# Reshaping a nanobody against a Bacillus response regulator

The target is a response regulator transcription factor from an unclassified Bacillus, possibly just one domain of it. The binder is a 124-residue nanobody, numbered sequentially along its chain rather than by an antibody scheme.

Target sequence: MSKILLVDDEERMLQLLKLYLHPHGFHCYSVNSGTKAIQYLKKHAVEPVLMDVMMPEKNGWETVKEIRTFSNVPIVMLTARDQFPDIISSVENGANGHLTKPINEEQLLFHIENLIEDGHNICQMNYI

Starting nanobody: QVQLVESGGGLVQAGDSLRLACAASGITSSIRIMGWFRQAPGKEREYIARISRSRRSIYYADSVKGRYTISRDNAKNTAYLQMNSLKPEDTANYYCAASNFFGENLGEELFQYWGQGTQVTVSS

A model of the two together, with the target as the first chain:
Amino acid sequence: MSKILLVDDEERMLQLLKLYLHPHGFHCYSVNSGTKAIQYLKKHAVEPVLMDVMMPEKNGWETVKEIRTFSNVPIVMLTARDQFPDIISSVENGANGHLTKPINEEQLLFHIENLIEDGHNICQMNYI
Amino acid sequence: QVQLVESGGGLVQAGDSLRLACAASGITSSIRIMGWFRQAPGKEREYIARISRSRRSIYYADSVKGRYTISRDNAKNTAYLQMNSLKPEDTANYYCAASNFFGENLGEELFQYWGQGTQVTVSS
């Protein structure tokens, strides 16, 4: 069973990501803030995390940096911008991938495949 | 936490082929990209090839496209660079590099681990 954590303060984005991932056997958990993401990850195992950059109070980069104090979970950053300094910030704070909005389903799945150890087992029969 | 060791460099004639290998050790399960760079004397380092962990994301610079092939053996944690139809202009120190970060169309700055390099010299 493949569990994925979705972190985005925008409900429409969470629903879009669930729509993309559900047919491929992911059991999606979602939170709407960096603080809640950190709390969730201290208690539960997932692989991977999809982390929005632009969130109020604690942005995605700050959230990833804090997660790295206790977890090596694979993290893909989701952002409206793909300029070089934004990508470097993702790397420097410990993210493992970077996707530019609007999110393309094929590109999302391709990133997940390259992030997790067992990427060829993405589609689990439990959802079909 | 990852160490990279290149091998397979040497002196060859123009038109020859050569195969470079880059063996990774340490926490190798975290490596998502392996790539090759080269630096000729007096020139800036050139990003020439990259391959992802899935082996389905591959990049070649225009200067080597069609002549070089990158491959990866994940069981051996080794990347290979097959270099065919070598030219004197291919003479350079060749560096292996790796990253825990996956991204397409991304430059040298994303590579976190570097080998010491292996010299390739192509005589006319």

All structures and binding effects here are computed predictions, not measurements.

The starting design uses all three CDR loops. In CDR1, R32 lies against target N96 and L115. In CDR2, S52 and S54 hydrogen-bond to target N114, R53 bonds to the backbone of target L115 and I116, R56 forms a salt bridge with target E113, and S57 touches target F110.

In CDR3, F101 rests on a target patch that includes I87, V91 and H98. Its neighbour F102 meets target F110, H111 and N114 and makes a backbone hydrogen bond with target N96. Binder L106 and E109 reach the helix carrying target F84, I87 and I88.

Each step applies swaps to the reference, the best design so far, and is judged against it.

## Step 1: S30→R + R32→F

Predicted binding is improved. Binder S30 has no lasting contact, whereas arginine reaches target P74 and hydrogen-bonds to the backbone of N72. At position 32, phenylalanine gives up a hydrogen bond to the target L115 backbone, stays against N96 and L115, and adds P74. A ring plausibly suits the nonpolar proline and leucine, though either swap could supply the gain. This design becomes the reference.

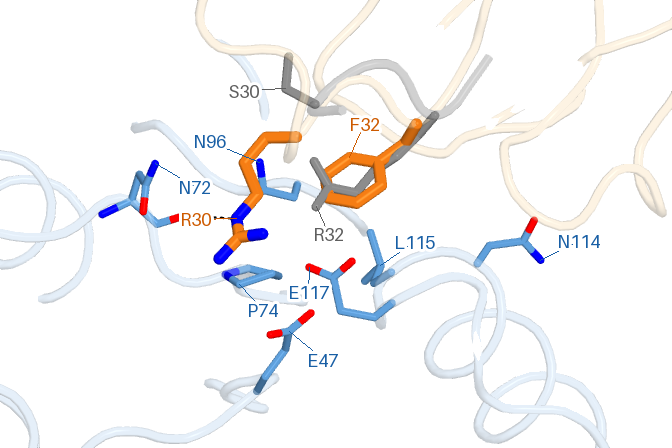
R32→F and S30→R near target N72, P74, N96 and L115, with old side chains gray, new ones orange and target residues blue. Here and below, any dashes link polar atoms that lie close in one sampled model; the description keeps to bonds found in a majority of the models.

## Step 2: S54→Y + S57→T + G107→L

The modelled interaction is about as strong as before. Tyrosine 54 trades serine's hydrogen bonds to target N114 for contact with L115, I116 and E117. Threonine 57 leaves target F110 and bonds to N114, while leucine 107 reaches target F84, which glycine does not. Binder S29 and R30 add hydrogen bonds around target N72, but S52 and R53 lose theirs. Gains and losses seem to cancel, and the reference stays.

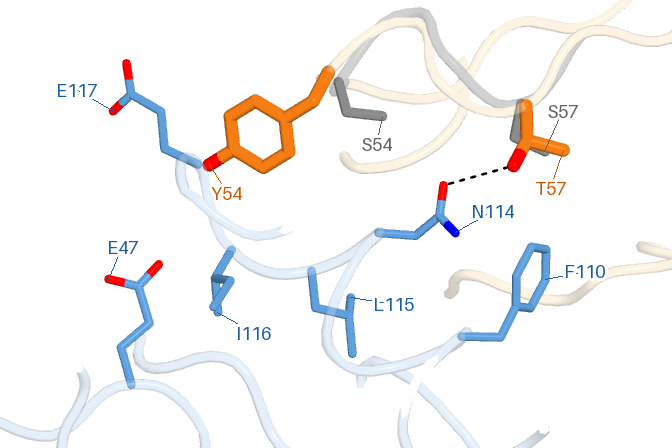
S54→Y and S57→T near target F110 and N114 to E117, with the old binder laid onto the new pose.

## Step 3: R53→Y + E109→V

Computed binding goes down. Binder R53 bonds to the backbone of target L115 and I116; tyrosine instead lies along I116 and E117 and hydrogen-bonds to the latter. The shorter valine at 109 loses glutamate's contact with target F84. Either loss could matter, and new CDR1 contacts with target N72 and E47 do not compensate. Neither swap is kept.

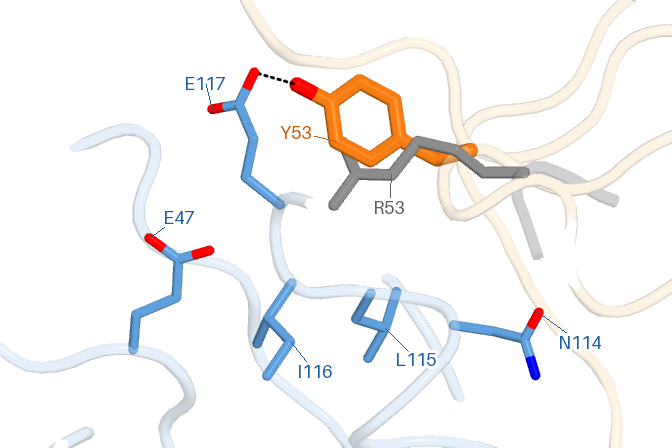
R53→Y beside target L115, I116 and E117.

## Step 4: S54→Y + S57→T

Predicted binding is essentially unchanged. Tyrosine 54 again exchanges hydrogen bonds to target N114 for contact with I116 and E117, and threonine 57 bonds to N114. CDR1 gains hydrogen bonds, but binder R53 loses its bonds to the target backbone and R56 its salt bridge with target E113. The outcome matches step 2, so G107→L makes little difference in that combination. The reference stands.

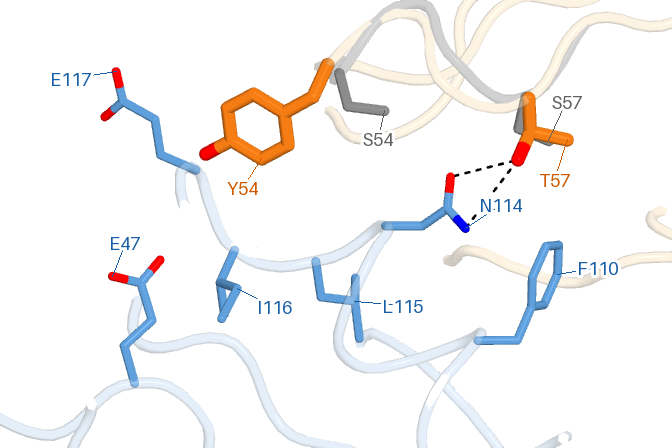
S54→Y and S57→T with target F110, N114, I116 and E117, the old binder superimposed on the new pose.

## Step 5: R30→K + F101→N + F102→W

The modelled interaction gets much weaker, and the nanobody can no longer be placed reliably. In the reference, R30 meets target N72 and P74, F101 covers the patch around target I87 and V91, and F102 sits against target F110 and H111. Small, polar asparagine may cover that patch poorly, and tryptophan may be too bulky. Without a trustworthy structure these are only inferences, and the swaps are dropped.

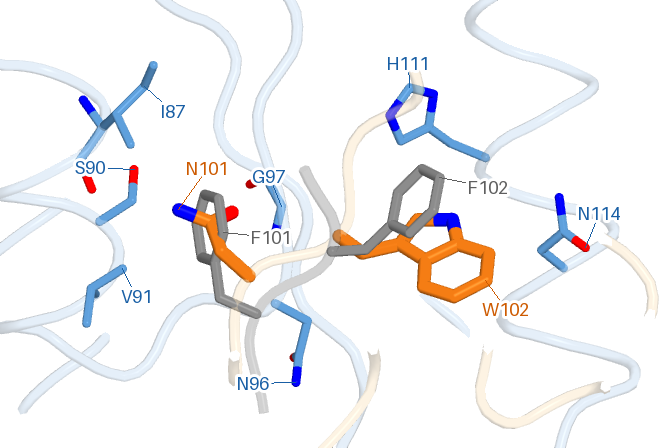
F102→W and F101→N, shown with target I87, V91, N96, H111 and N114.

## Step 6: S54→Y + G107→L

Computed binding holds roughly level. Tyrosine 54 lies along target L115 to E117, and leucine 107 meets target F84. As in step 4, CDR1 gains hydrogen bonds while binder R53 and R56 lose polar links. Added nonpolar contact appears to be paid for elsewhere, so the reference is retained.

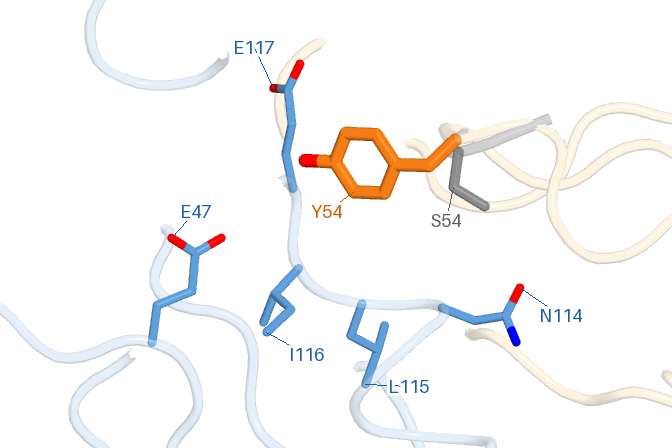
S54→Y near target N114 to E117, with the old binder overlaid on the new pose.

## Step 7: S54→Y + N100→R

This pair improves predicted binding. Tyrosine 54 gives up serine's hydrogen bonds but stays against target N114 while extending along L115, I116 and E117. Arginine 100 makes the same backbone hydrogen bond to target N96 as asparagine, so its own contacts do not explain the gain.

Elsewhere, binder R30 forms a salt bridge with target E47, binder E104 reaches target F110, and binder L110 meets target I87. Binder R53 loses its bonds to the target backbone. Since earlier combinations with Y54 bring no gain, R100 may help indirectly, but it is never tested alone. Both swaps enter the reference.

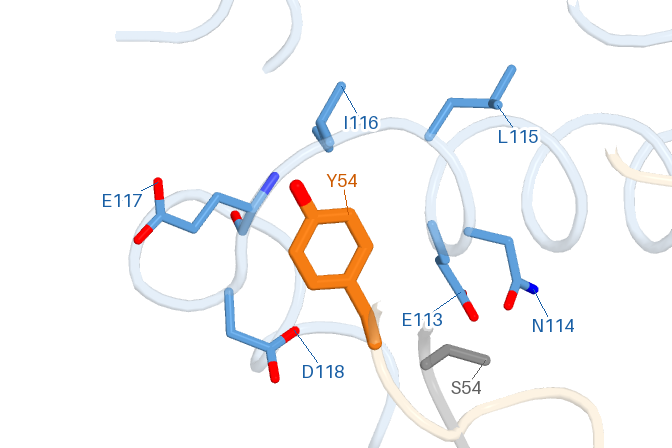
S54→Y alongside target E113 to D118.

## Step 8: R30→K + Y54→R + R56→L

Predicted binding stays about the same. Lysine 30 loses arginine's hydrogen bond to target N72 but forms salt bridges with E47 and E117. Arginine 54 leaves the target L115 to E117 stretch and pairs with D118, taking over that salt bridge from binder R56. Leucine 56 settles against target F110, E113 and N114, and binder R53 regains its bonds to the target backbone. This acidic edge seems to accept more than one arrangement of positive charge. The reference remains in place.

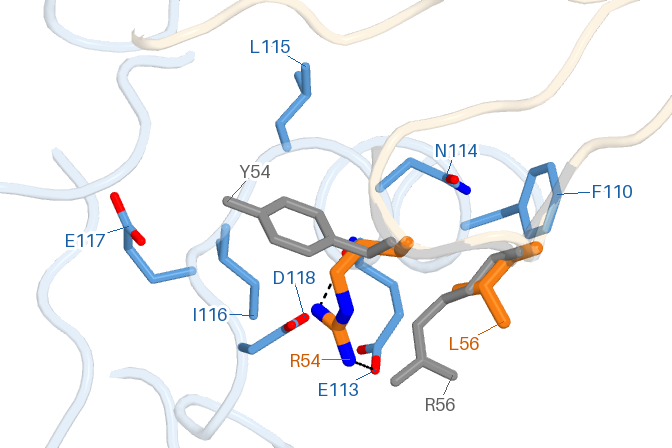
Y54→R and R56→L with target F110, E113, N114 and D118.

## Step 9: S52→R + F102→V

Predicted binding is reduced. Arginine 52 touches target F110 but lacks serine's hydrogen bond to N114. Valine 102 keeps the backbone bond to target N96 and contact with H111 and N114, adding L115 but losing F110. The missing hydrogen bond or the missing ring could be responsible, and a new salt bridge from binder R55 to target E113 does not make up the difference. The pair is discarded.

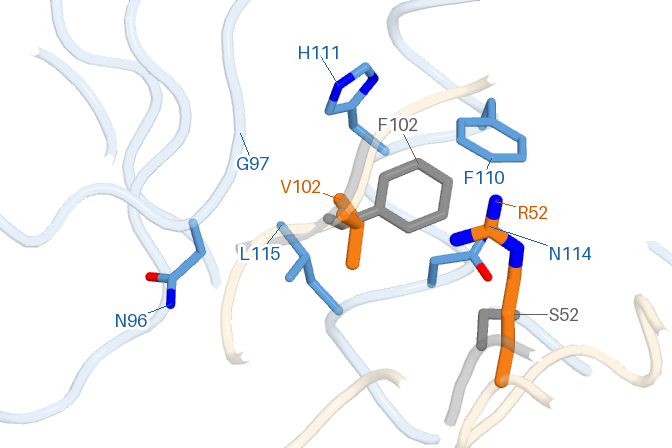
F102→V and S52→R near target N96, F110, H111 and N114.

## Step 10: F32→G + S52→D

Computed binding falls sharply, leaving no dependable model of the complex. Glycine removes the ring that lies against target P74, N96 and L115, and may loosen CDR1. Aspartate replaces the serine bonded to target N114 and brings negative charge toward an already acidic region. Both are plausible causes, and neither swap is carried forward.

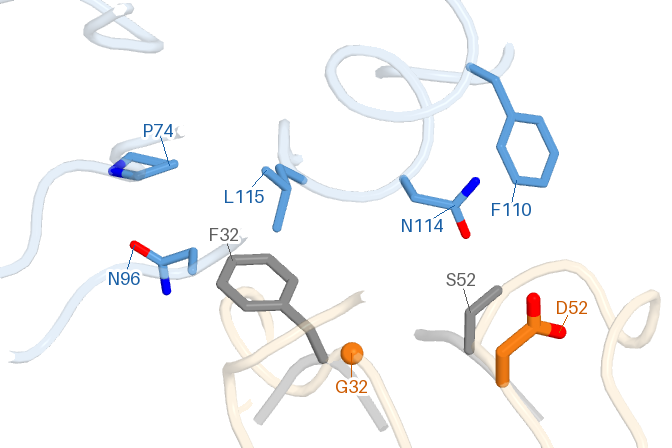
F32→G and S52→D, shown with target P74, N96, N114 and L115.

## Step 11: R30→S + Y54→S

With both starting serines restored, the modelled interaction gets weaker. Serine 30 only grazes target N72, losing the E47 salt bridge and the P74 contact. Serine 54 recovers a hydrogen bond to target N114 but no longer covers L115 to E117. Binder L110 also loses target I87 and I88. Longer side chains seem useful at one or both positions, and the reference keeps R30 and Y54.

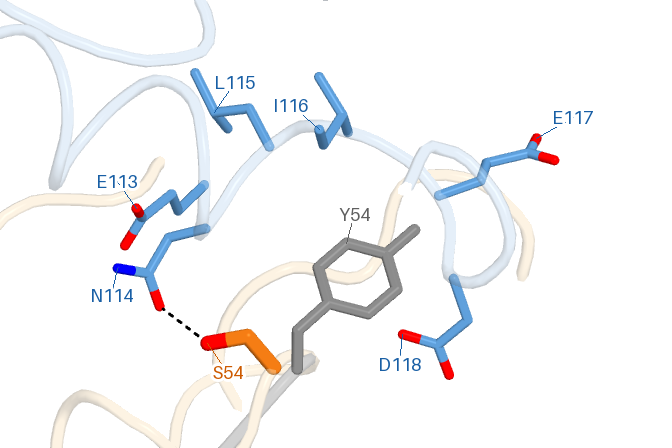
Y54→S beside target E113 to D118.

## Step 12: S57→Y + L110→P

Predicted binding is greatly reduced. Tyrosine 57 touches target F110, just as serine does. Binder L110 spans target I87, I88 and V91, but proline retains only I87. Other CDR3 contacts shift too: binder E104 leaves target F110 and binder E109 leaves target F84, while new contacts form with target A95, L99 and H111. Proline's constrained backbone may reshape the loop, although the tyrosine cannot be ruled out. Both swaps are set aside.

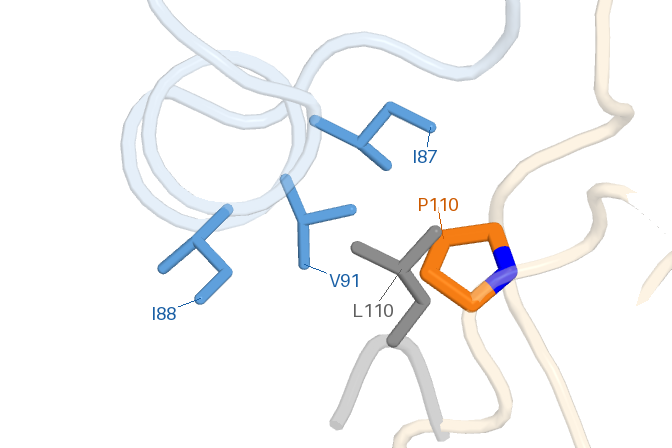
L110→P facing target I87, I88 and V91.

## Step 13: R30→H + F101→T + F102→H

Computed binding goes down steeply, and no reliable placement emerges. Histidine 30 is shorter than arginine and mostly uncharged, making it a less likely partner for target E47. Threonine 101 and histidine 102 put more polar groups where phenylalanines cover target I87, V91 and F110. As in step 5, all three positions change together, so none can be singled out. The reference is unaltered.

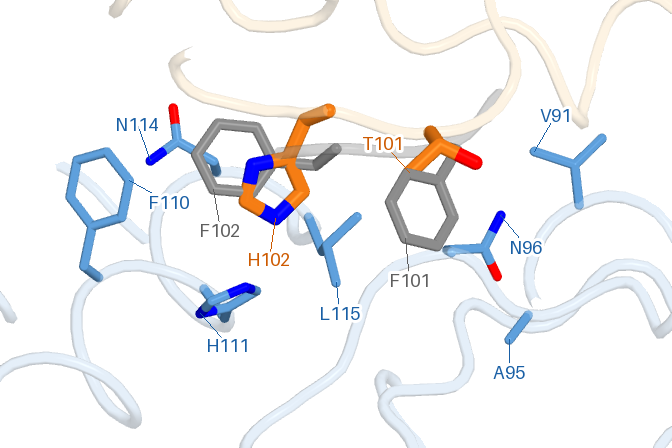
F102→H and F101→T, shown with target V91, N96, F110 and H111.

## Step 14: S52→M + F101→M

The modelled interaction becomes far weaker, again without a credible pose. Methionine 52 lacks the hydroxyl that bonds to target N114. Methionine 101 is nonpolar but has no flat ring to lay across target I87, V91 and H98. Hydrophobicity alone may not be enough there, though the change at 52 could also account for the drop. Neither is adopted.

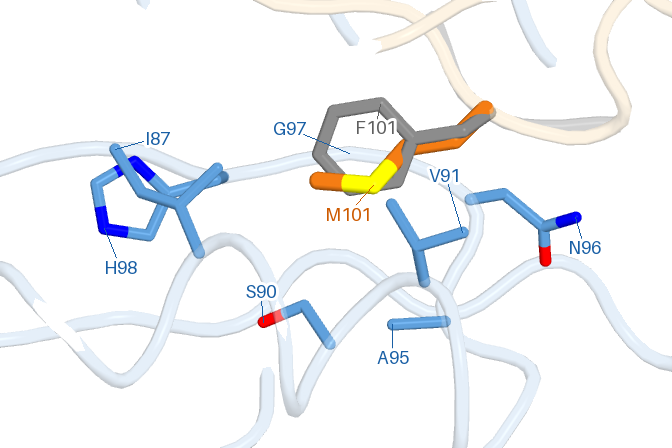
F101→M with target I87, S90, V91 and A95 to H98.

## Step 15: S57→T + G107→L + L110→V

Computed binding goes up. Threonine 57 keeps serine's contact with target F110 and adds a hydrogen bond to N114. Leucine 107 meets target F84 and I87, where glycine has no stable contact, and the smaller valine 110 keeps only target V91. Binder R55 replaces R56 against target E113.

Leucine and valine may share this nonpolar helix face well. However, T57 and L107 bring no gain in earlier combinations on a different reference, and V110 is never tested alone, so the credit goes to the set. All three are kept.

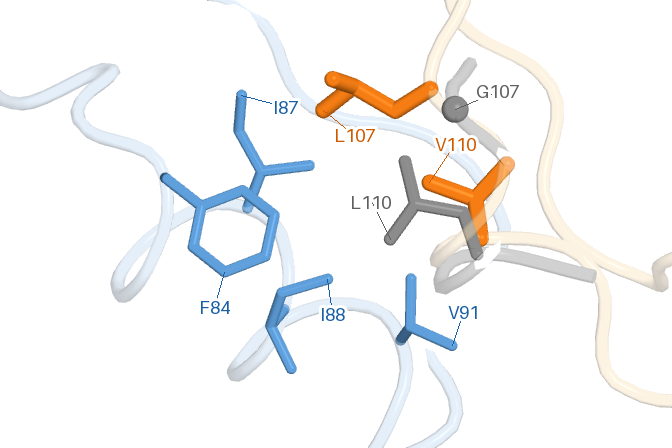
L110→V and G107→L against target F84, I87, I88 and V91.

## The resulting design

The best design is the one from step 15, carrying S30→R + R32→F + S54→Y + S57→T + N100→R + G107→L + L110→V. Its predicted binding is greatly improved over the start, and its interface is modelled with confidence.

Final nanobody: QVQLVESGGGLVQAGDSLRLACAASGITSRIFIMGWFRQAPGKEREYIARISRYRRTIYYADSVKGRYTISRDNAKNTAYLQMNSLKPEDTANYYCAASRFFGENLLEEVFQYWGQGTQVTVSS

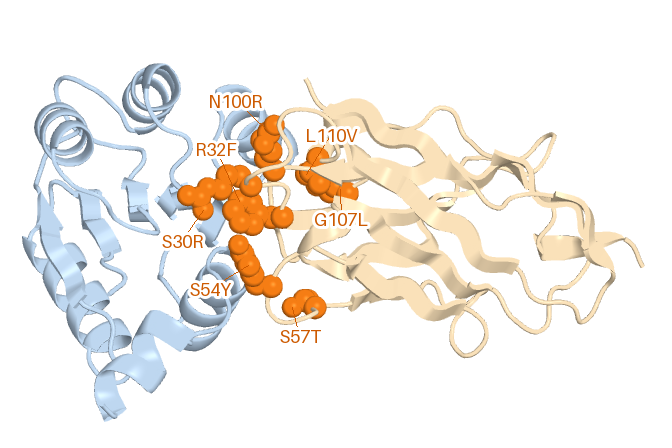
The whole final complex, with the target pale blue, the binder pale orange and side chains that differ from the start as orange spheres.

## What this target wants from a binder

The predictions favor a core of phenylalanines in CDR3: binder F101 over target I87, V91 and H98, and binder F102 against target F110, H111 and N114. Backbone hydrogen bonds from binder positions 100 and 102 to target N96 accompany them. Nearby, the target helix face of F84, I87 and V91 suits aliphatic side chains such as binder L107 and V110.

In CDR1, they favor a long, positive side chain at 30 to reach target E47, and a ring at 32 against target P74 and L115. In CDR2, they favor small hydroxyl-bearing residues at 52 and 57 to bond with target N114. Tyrosine at 54 covers target N114 to E117, though arginine there does about as well alongside K30 and L56.

Predicted binding falls in every design that replaces binder F101, F102 or S52. It also falls in those with glycine at 32, Y53 with V109, Y57 with P110, or serines back at 30 and 54. Because these swaps all come in combinations, they are changes to avoid on present evidence, with the cost of each alone still unknown.